# A minibinder against a PAS/PAC sensor protein

The binder covers a surface made of a helix, several strands and nearby loops on a PAS/PAC sensor protein from Methanomicrobiales. This surface mixes hydrophobic and charged side chains, and the binder brings three helices to it. All structures and binding outcomes here are computed, not measured.

Target: MMDLKLRVLIAEDTEDDALLLIRALRKGGYTPDTVRVWNAKTLSEALSRGEWDIILSDYYMPGFGGDQLIQIVRDQGIDTPIIIVSGAIGEEAAVELVKSGAQDYVMKDNLIRLVPSISRALKEAEDRKERRRAEEALKESEERYRNLIMQISEGIIIFDQRTGKIIESNEKISEIFGYTEDEIHSMTIDELIRGCIKRDAGHLVIPENTGLVEGRIHQKDGDKRDIEVSLSRISLKENPDAASAVIRDITDKKEAERTQIQALIQIDRNIEQFAILADNIRNPLQVIVGYSALSTDEITTEIVEQVNRINEIIKQLDQGWIDSDNVRRFLRRNYSIGSFEKPDYITQ

Starting binder: DEEARRRLRRLLDIAKVYQFILFIIRKKGGDDVLDRYAPAFRNFAENISDNEDFLRENYGGSPIYEFFLRMREKFEALDEAYRNR

The two are predicted to dock like this:
């Protein structure tokens, strides 16, 4: 026999009827931990003292009906399933009880249905609880994602599109460019991000589907920084032709890309040197094979000469392979294989 | 694909600008600051609506899509509240 713990709140005005319900639960394999209530006061006290898995309520109690119990429980925001156990009610009254928030009803003269009704109600409550937990987790995930997006680590400038006058800037702009906030606001966007701004007939050109522009700027102290700029239009009351720039410092990203490309170029050069050296080894070997079909002392002399040439070539090959291996190991350790792309501008 | 990622990044940058505008309104306060930036509420909501098909087609069922729908709803509510004050 299964031994399932169950915390049961029983709303019943007689102990004998409550004992019948407890007996039915035990017969159905539960180990009920019960508290009996019989009015609104005792119900409220029991609800405040603990958590309940299920509530079993008589429909008719003097001065305290099952409909009042449902209302009290739900008004406290408690989602515990409620099963009405009644001696005799019409089907219309039973339907109204379910509409008002009861999970099911069971006739007192047919308690064989009590355990199946409880099992179904507990499953439905568990499913609701799991759905609510999943919904809350999704909402928290959405808020965390939103907070990460809105934690602004980029520079933001709002400016007048025609004049270039800077209207607003965040603290990150001062950090990227090396100017104070007051200095930034005395400059124009054109002075600040020269080369990232294109104008046609005095109007800012913002490509609709690629509004990201890369460029290089000079900080106040003369240091160069690589930036990425995202431009968009905004409308303000006094500046209907305003625009915004979201600015990212990409200097470190660009330096890492250059190092990666330089390493690839060196590997390619070493592989070319290896191919040349391999050909140089193959040629003396072919000579040796050809002379081995002959049988004179002159042949022995030529064979020794070719072996000496092969030894020198092998020595060169070993050195080239060692140089290339160090670069290949560095790239594997620090960069993903297959993620390299050649730049538009490649030097020897 | 690469084009879709760039378009999404641009939309996220636009969202950052409008959240910065809300920060400015909250920080500085006052009816004149609100009046200056209030046109942006409708503008942002319209921008999201213009890109809704893209977002649904490429990111439907994801937190990114839900984020933009919530942002549109929020800014539509702000625009309505501003017009009714």
């Amino acid at each position: 026999m299964m031994d399932l713990k169950l915390r049961v709140l029983i709303a019943e005005d007689t102990e004998d009827d409550a004992l019948l319900l407890i007996r039915a639960l035990r017969k159905g394999g539960y180990t009920p931990d019960t508290v009996r209530v019989w009015n609104a006061k005792t119900l409220s006290e029991a609800l405040s003292r603990g958590e309940w898995d299920i509530i079993l309520s008589d429909y008719y109690m003097p001065g305290f009906g099952g409909d009042q119990l449902i209302q009290i429980v739900r008004d406290q925001g408690i989602d515990t399933p409620i099963i009405i156990v009644s001696g005799a009610i019409g089907e219309e009254a039973a339907v109204e009880l379910v509409k008002s928030g009861a999970q099911d009803y069971v006739m007192k003269d047919n308690l064989i249905r009590l355990v199946p009704s409880i099992s179904r109600a507990l499953k439905e409550a568990e499913d609701r609880k799991e759905r609510r937990r999943a919904e809350e987790a999704l909402k928290e995930s959405e808020e965390r994602y939103r907070n990460l997006i809105m934690q602004i680590s980029e520079g933001i400038i709002i400016f007048d599109q025609r004049t270039g006058k800077i209207i607003e800037s965040n603290e990150k702009i001062s950090e990227i460019f090396g100017y104070t906030e007051d200095e930034i606001h005395s400059m124009t966007i054109d002075e600040l991000i020269r080369g990232c701004i294109k104008r046609d007939a005095g109007h800012l050109v913002i490509p609709e589907n690629t509004g990201l522009v890369e460029g290089r700027i000079h900080q106040k102290d003369g240091d160069k920084r690589d930036i990425e700029v995202s431009l968009s239009r905004i409308s303000l009351k006094e500046n209907p032709d305003a625009a915004s720039a979201v600015i990212r410092d990409i200097t470190d990203k660009k330096e890492a890309e250059r190092t990666q490309i330089q390493a690839l170029i060196q590997i390619d050069r070493n592989i070319e040197q290896f191919a040349i050296l391999a050909d140089n080894i193959r040629n003396p070997l072919q000579v040796i094979v050809g002379y081995s079909a002959l049988s004179t002392d002159e042949i022995t002399t030529e064979i020794v000469e070719q072996v000496n040439r092969i030894n020198e070539i092998i020595k060169q090959l070993d050195q080239g392979w060692i140089d290339s291996d160090n670069v290949r190991r560095f790239l594997r350790r620090n960069y993903s294989i297959g993620s390299f792309e050649k730049p538009d501008y490649i030097t020897q | 694909d690469e084009e879709a990622r760039r378009r999404l990044r641009r939309l996220l940058d636009i969202a950052k600008v409008y959240q910065f505008i809300l920060f400015i309104i909250r920080k500085k306060g006052g009816d004149d600051v609100l009046d200056r930036y209030a046109p942006a509420f409708r503008n942002f909501a319209e921008n999201i609506s213009d890109n809704e098909d893209f977002l649904r087609e490429n990111y439907g069922g994801s937190p990114i899509y839900e984020f933009f729908l919530r942002m549109r709803e929020k800014f539509e509510a702000l625009d309505e509240a501003y017009r009714n004050r």

Swaps always name binder residues. Each mutant is built from, and compared with, the baseline: the best design so far.

## Mutant 1

Q: How does R36G+R70M bind compared with the baseline?

A: It is predicted to bind about equally, so the baseline stays. In helix 2, glycine preserves R36's backbone hydrogen bond to target K237, which needs no side chain. In helix 3, M70 trades a salt bridge with target E142 for contact with Y145, suggesting that bridge is replaceable.

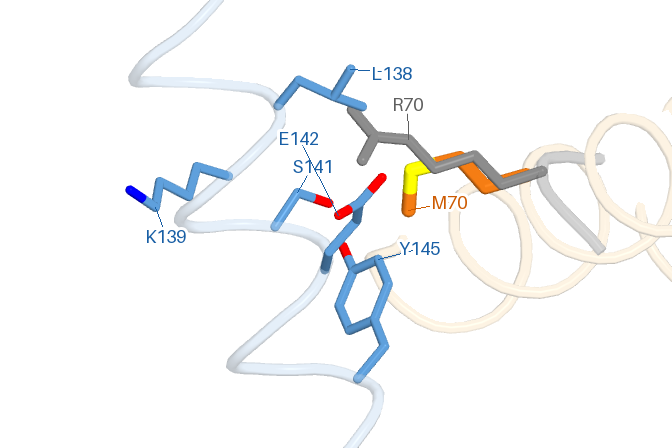
R70M near target E142 and Y145, with the old side chain gray, the new one orange and target residues blue. Here and below, any dashes link polar atoms that lie close in one sampled model; the description keeps to bonds found in a majority of the models.

## Mutant 2

Q: Should R36T+Y37V be avoided?

A: Yes, predicted binding drops sharply. T36 keeps the backbone bond. However, binder Y37 hydrogen-bonded to target E168 and lay against L236, whereas valine only grazes L236. Losing tyrosine's reach and hydroxyl is the likelier cause.

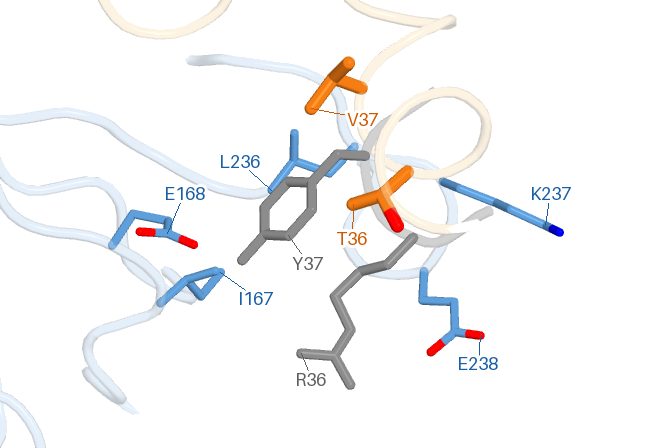
R36T+Y37V near target E168, L236 and K237.

## Mutant 3

Q: I need a binder at least as good as the baseline. Does D13E+K28Y clear that bar?

A: No, it is predicted to fall far short. In helix 1, D13 hydrogen-bonded to target S230 and formed a salt bridge with R248, while K28 paired with target E168. The mutant cannot be placed reliably on the target, so its contacts and the role of each swap are unknown.

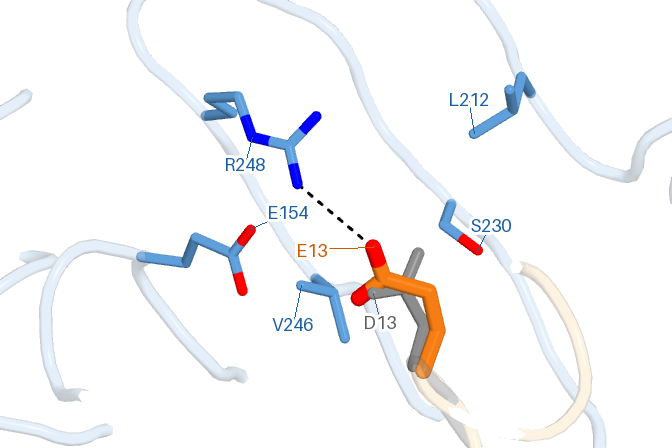
D13E near target S230, V246 and R248.

## Mutant 4

Q: Does Y37I+P39S bind more tightly or more loosely than the baseline?

A: More loosely, by prediction. Binder Y37 met target E168 and L236, and P39 rested against K237; neither replacement keeps a lasting contact. The binder shifts and loses its backbone bond to K237, suggesting that this stretch helps seat helix 2.

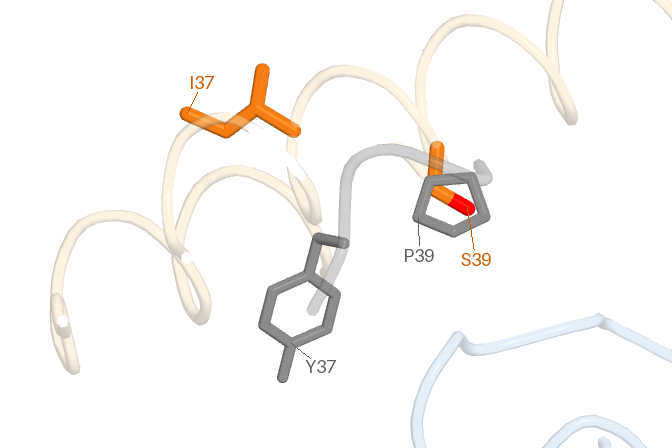
Y37I+P39S, with the old binder overlaid on the new pose and no target residue near enough to draw.

## Mutant 5

Q: Is D13T+R36I a better binder than the baseline?

A: No, it is predicted to be poorer. I36 retains the backbone bond. T13 still touches target V246, but loses aspartate's links to S230 and R248. A neutral side chain cannot balance that arginine's charge, which probably explains the decline.

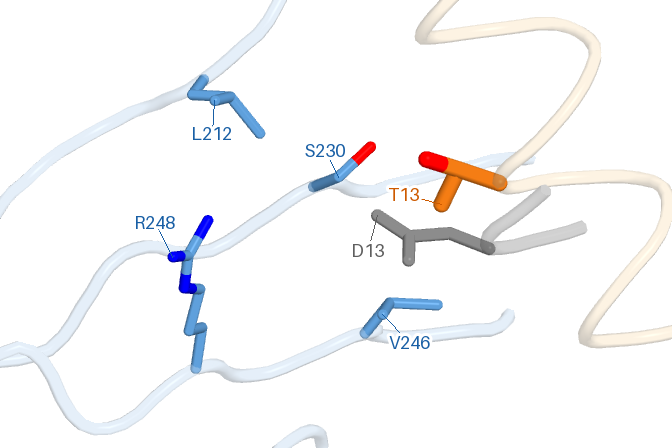
D13T near target S230, V246 and R248.

## Mutant 6

Q: How does K16R+K28D compare with the baseline?

A: Modelled binding is weaker. In helix 1, R16 keeps lysine's salt bridge with target E154 but loses its contact with I149. D28 gives up the bridge to target E168, whose charge it now shares. Either swap could be responsible.

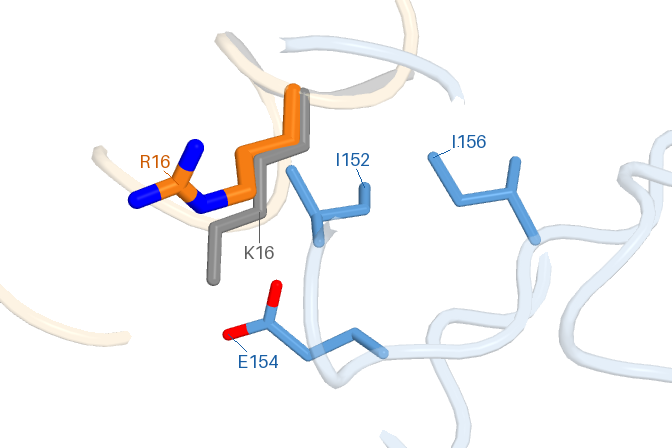
K16R near target I152, E154 and I156, with the old binder overlaid on the new pose.

## Mutant 7

Q: Should Q19F+F23E be avoided?

A: No, it boosts predicted binding and becomes the baseline. In helix 1, Q19 touched target M150, while F19 covers I149 as well, a plausible hydrophobic gain. F23 had no lasting target contact, and E23 only brushes M150. Binder N43 also gains a hydrogen bond to the target's S235 backbone. Neither swap can be credited alone.

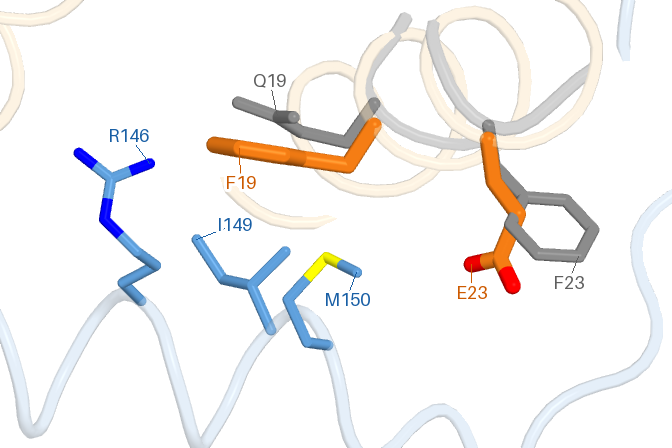
Q19F+F23E near target R146, I149 and M150.

## Mutant 8

Q: Does D13T+K74F at least match the new baseline?

A: No, it falls far short in the prediction. In helix 3, F74 replaces a lysine near the like-charged target R146 and settles against L138, E142 and Y145. That looks favorable, but T13 again loses target S230 and R248, and binder R9 loses its bridge to E228. The recurring D13T is the main suspect.

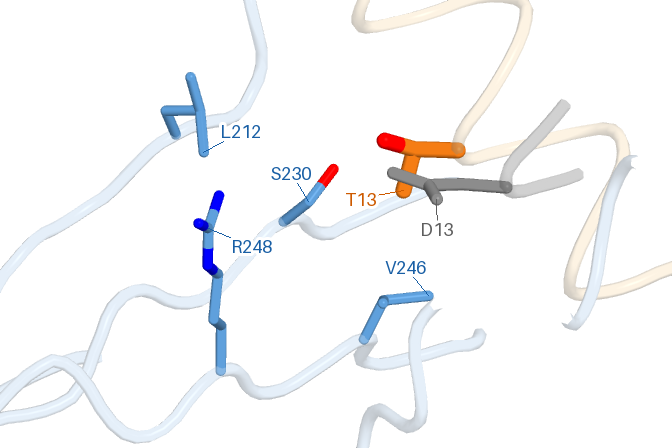
D13T beside target L212, S230, V246 and R248.

## Mutant 9

Q: Does E3D+K16E bind more tightly or more loosely than the baseline?

A: Much more loosely, as modelled. E3 had no stable target contact, and D3 just skims target T210. E16 still meets target I149 and adds I156, but puts a negative charge beside E154, lysine's former partner. Repulsion in place of a salt bridge is the likely problem.

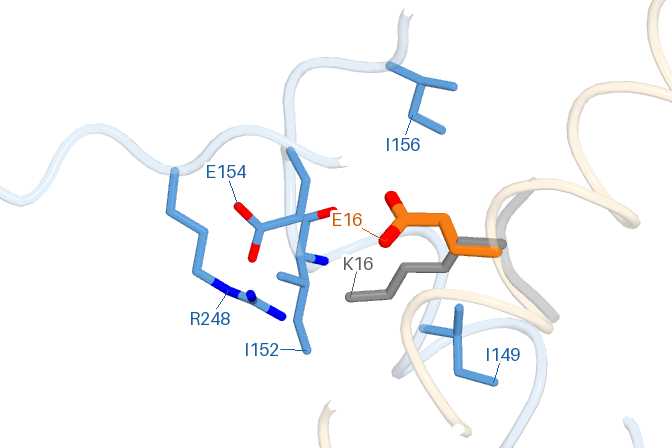
K16E near target I149, E154 and R248.

## Mutant 10

Q: Is N43Q+N47L a better binder than the baseline?

A: Yes, it is predicted to be better, and becomes the baseline. In helix 2, the longer Q43 keeps asparagine's hydrogen bond to the target's S235 backbone and also nestles against that residue. Position 47 makes no lasting target contact either way, though leucine may favor the helix. Their contributions cannot be separated.

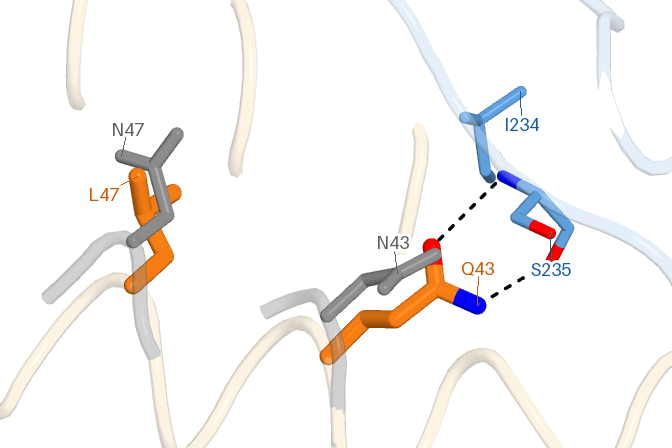
N43Q+N47L near target I234 and S235.

## Mutant 11

Q: How does L34F+R42P bind relative to the new baseline?

A: About equally, by prediction, and the baseline stays. Neither helix 2 position engages the target before or after. Proline often strains a helix, yet no net penalty appears here.

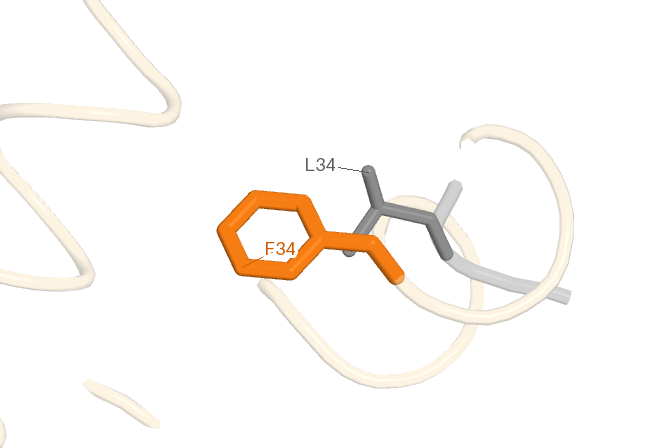
L34F, with no target residue near enough to draw.

## Mutant 12

Q: Should L22S+E76R be avoided?

A: Not necessarily; it is predicted to be neutral and is not carried forward. Position 22 in helix 1 and position 76 in helix 3 stay clear of the target. Elsewhere, gains and losses may cancel: binder R36 pairs with target E168, while Q43 fits less snugly against S235.

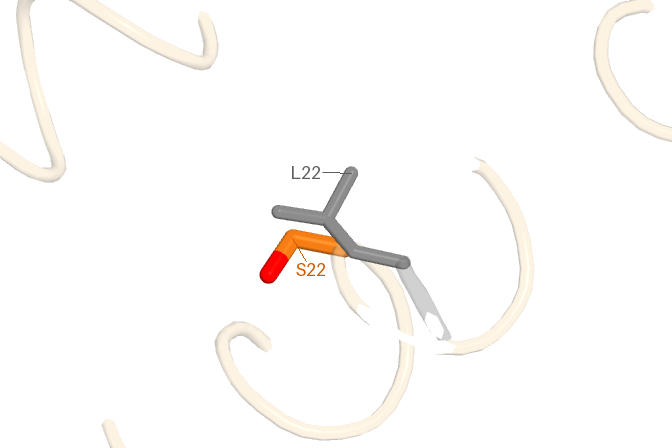
L22S, with no target residue close enough to show.

## Mutant 13

Q: Is R9H+A15G at least as good as the baseline?

A: Yes, it roughly matches in predicted binding, without replacing the baseline. In helix 1, H9 loses arginine's salt bridge with target E228 but also its closeness to the positive R248, perhaps an even trade. G15 gives up only a glancing contact with target I149.

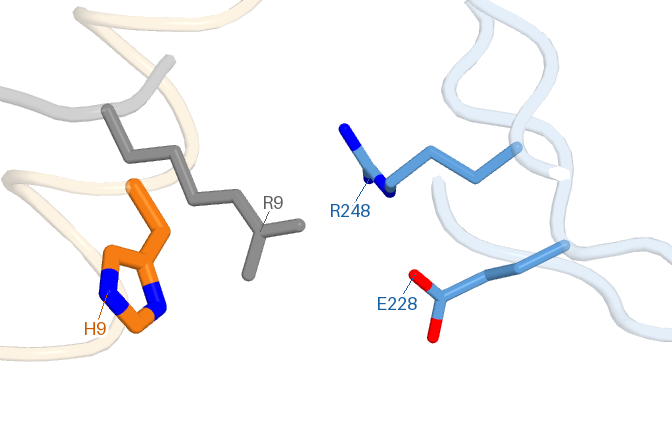
R9H near target E228 and R248.

## Mutant 14

Q: Does E23F+M71Q bind more tightly or more loosely than the baseline?

A: Far more loosely, in the prediction. E23 only brushed target M150, whereas the restored phenylalanine lies against R146 and I149. In helix 3, Q71 loses methionine's faint contact with R146. These contacts do not explain so large a drop.

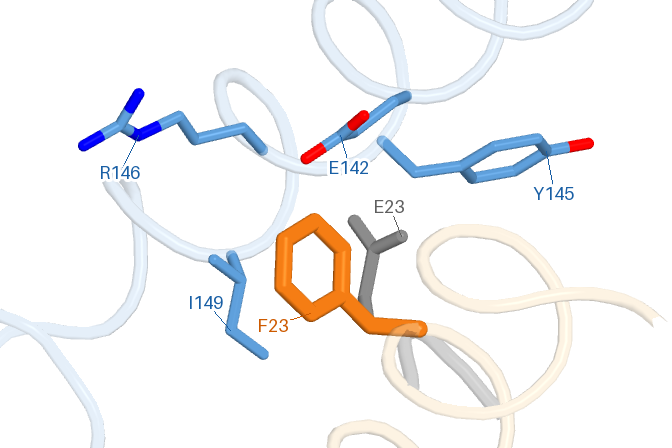
E23F near target R146 and I149, with the old binder overlaid on the new pose.

## Mutant 15

Q: Is K16Y+Q43S a better binder than the baseline?

A: No, it is predicted to be much poorer. Y16 adds contact with target I156 and a hydrogen bond to the I152 backbone, but cannot form lysine's salt bridge with E154. The short S43 loses its hydrogen bond to target S235. The additions apparently cannot offset these polar losses.

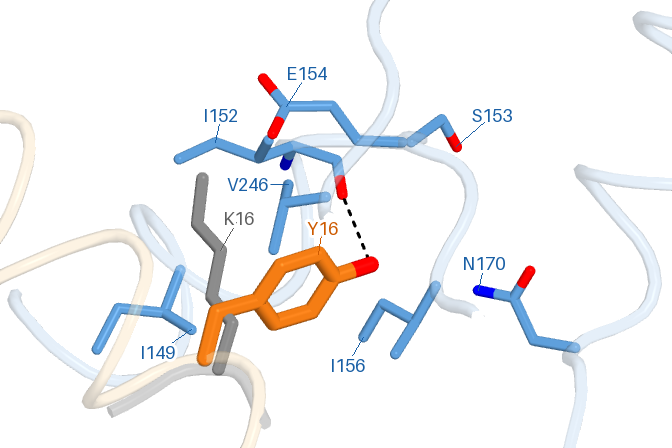
K16Y near target I149, I152, E154 and I156.

## Mutant 16

Q: How does K16I+F20S compare with the baseline?

A: Computed binding is far weaker. I16 touches target I149 and I156 but forfeits the E154 bridge. In helix 1, F20 spread across target I156, I158, E168, S169 and N170, while serine merely grazes M150 and I156. Both losses probably matter.

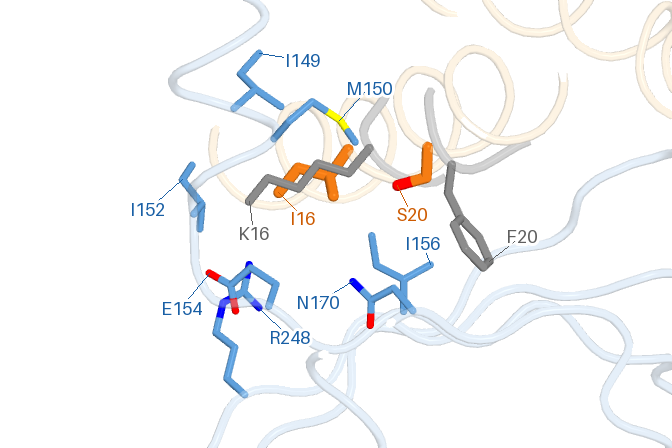
K16I+F20S near target I149, E154, I156 and N170.

## Mutant 17

Q: Should A15M+F20T be avoided?

A: Yes, predicted binding drops steeply. M15 makes fuller contact with target I149 than alanine did, but T20 retains only I156 from phenylalanine's broad footprint. With K16 intact this time, the result points more clearly to the missing ring.

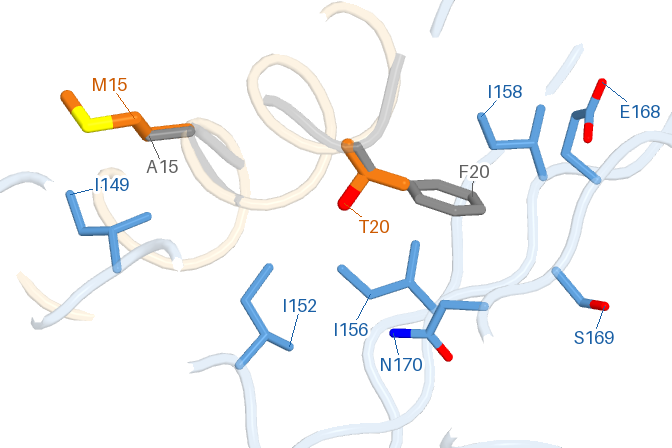
A15M+F20T near target I149, I156, I158 and E168.

## What this target wants

The best design is mutant 10, carrying Q19F+F23E+N43Q+N47L. It is predicted to bind far better than the start, with a confidently modelled interface.

Final binder: DEEARRRLRRLLDIAKVYFFILEIIRKKGGDDVLDRYAPAFRQFAELISDNEDFLRENYGGSPIYEFFLRMREKFEALDEAYRNR

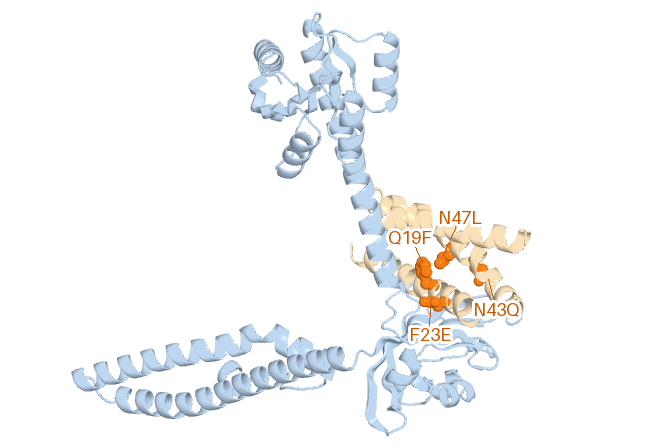
The final complex, with the target pale blue, the binder pale orange and side chains that differ from the start as orange spheres.

Because swaps came in pairs, preferences at single positions are inferences. In binder helix 1, the predictions favor aspartate at 13 for target S230 and R248, lysine at 16 for E154 and I149, and a large aromatic ring at 20 over I156 and I158. They also favor F19, against target I149 and M150, together with E23. Binder K28 pairs with target E168 and is safest kept.

In helix 2, they favor tyrosine at 37, reaching target E168 and L236, and Q43, bonded to the S235 backbone, together with L47. Binder position 36 binds through its backbone and appears flexible in side chain, while the salt bridges from R9 and R70 appear replaceable.

The predictions argue against neutralizing D13, replacing K16, shrinking F20 or Y37, and making E23F+M71Q. Extra hydrophobic contact does not appear to make up for losing the charge pairs at 13 and 16.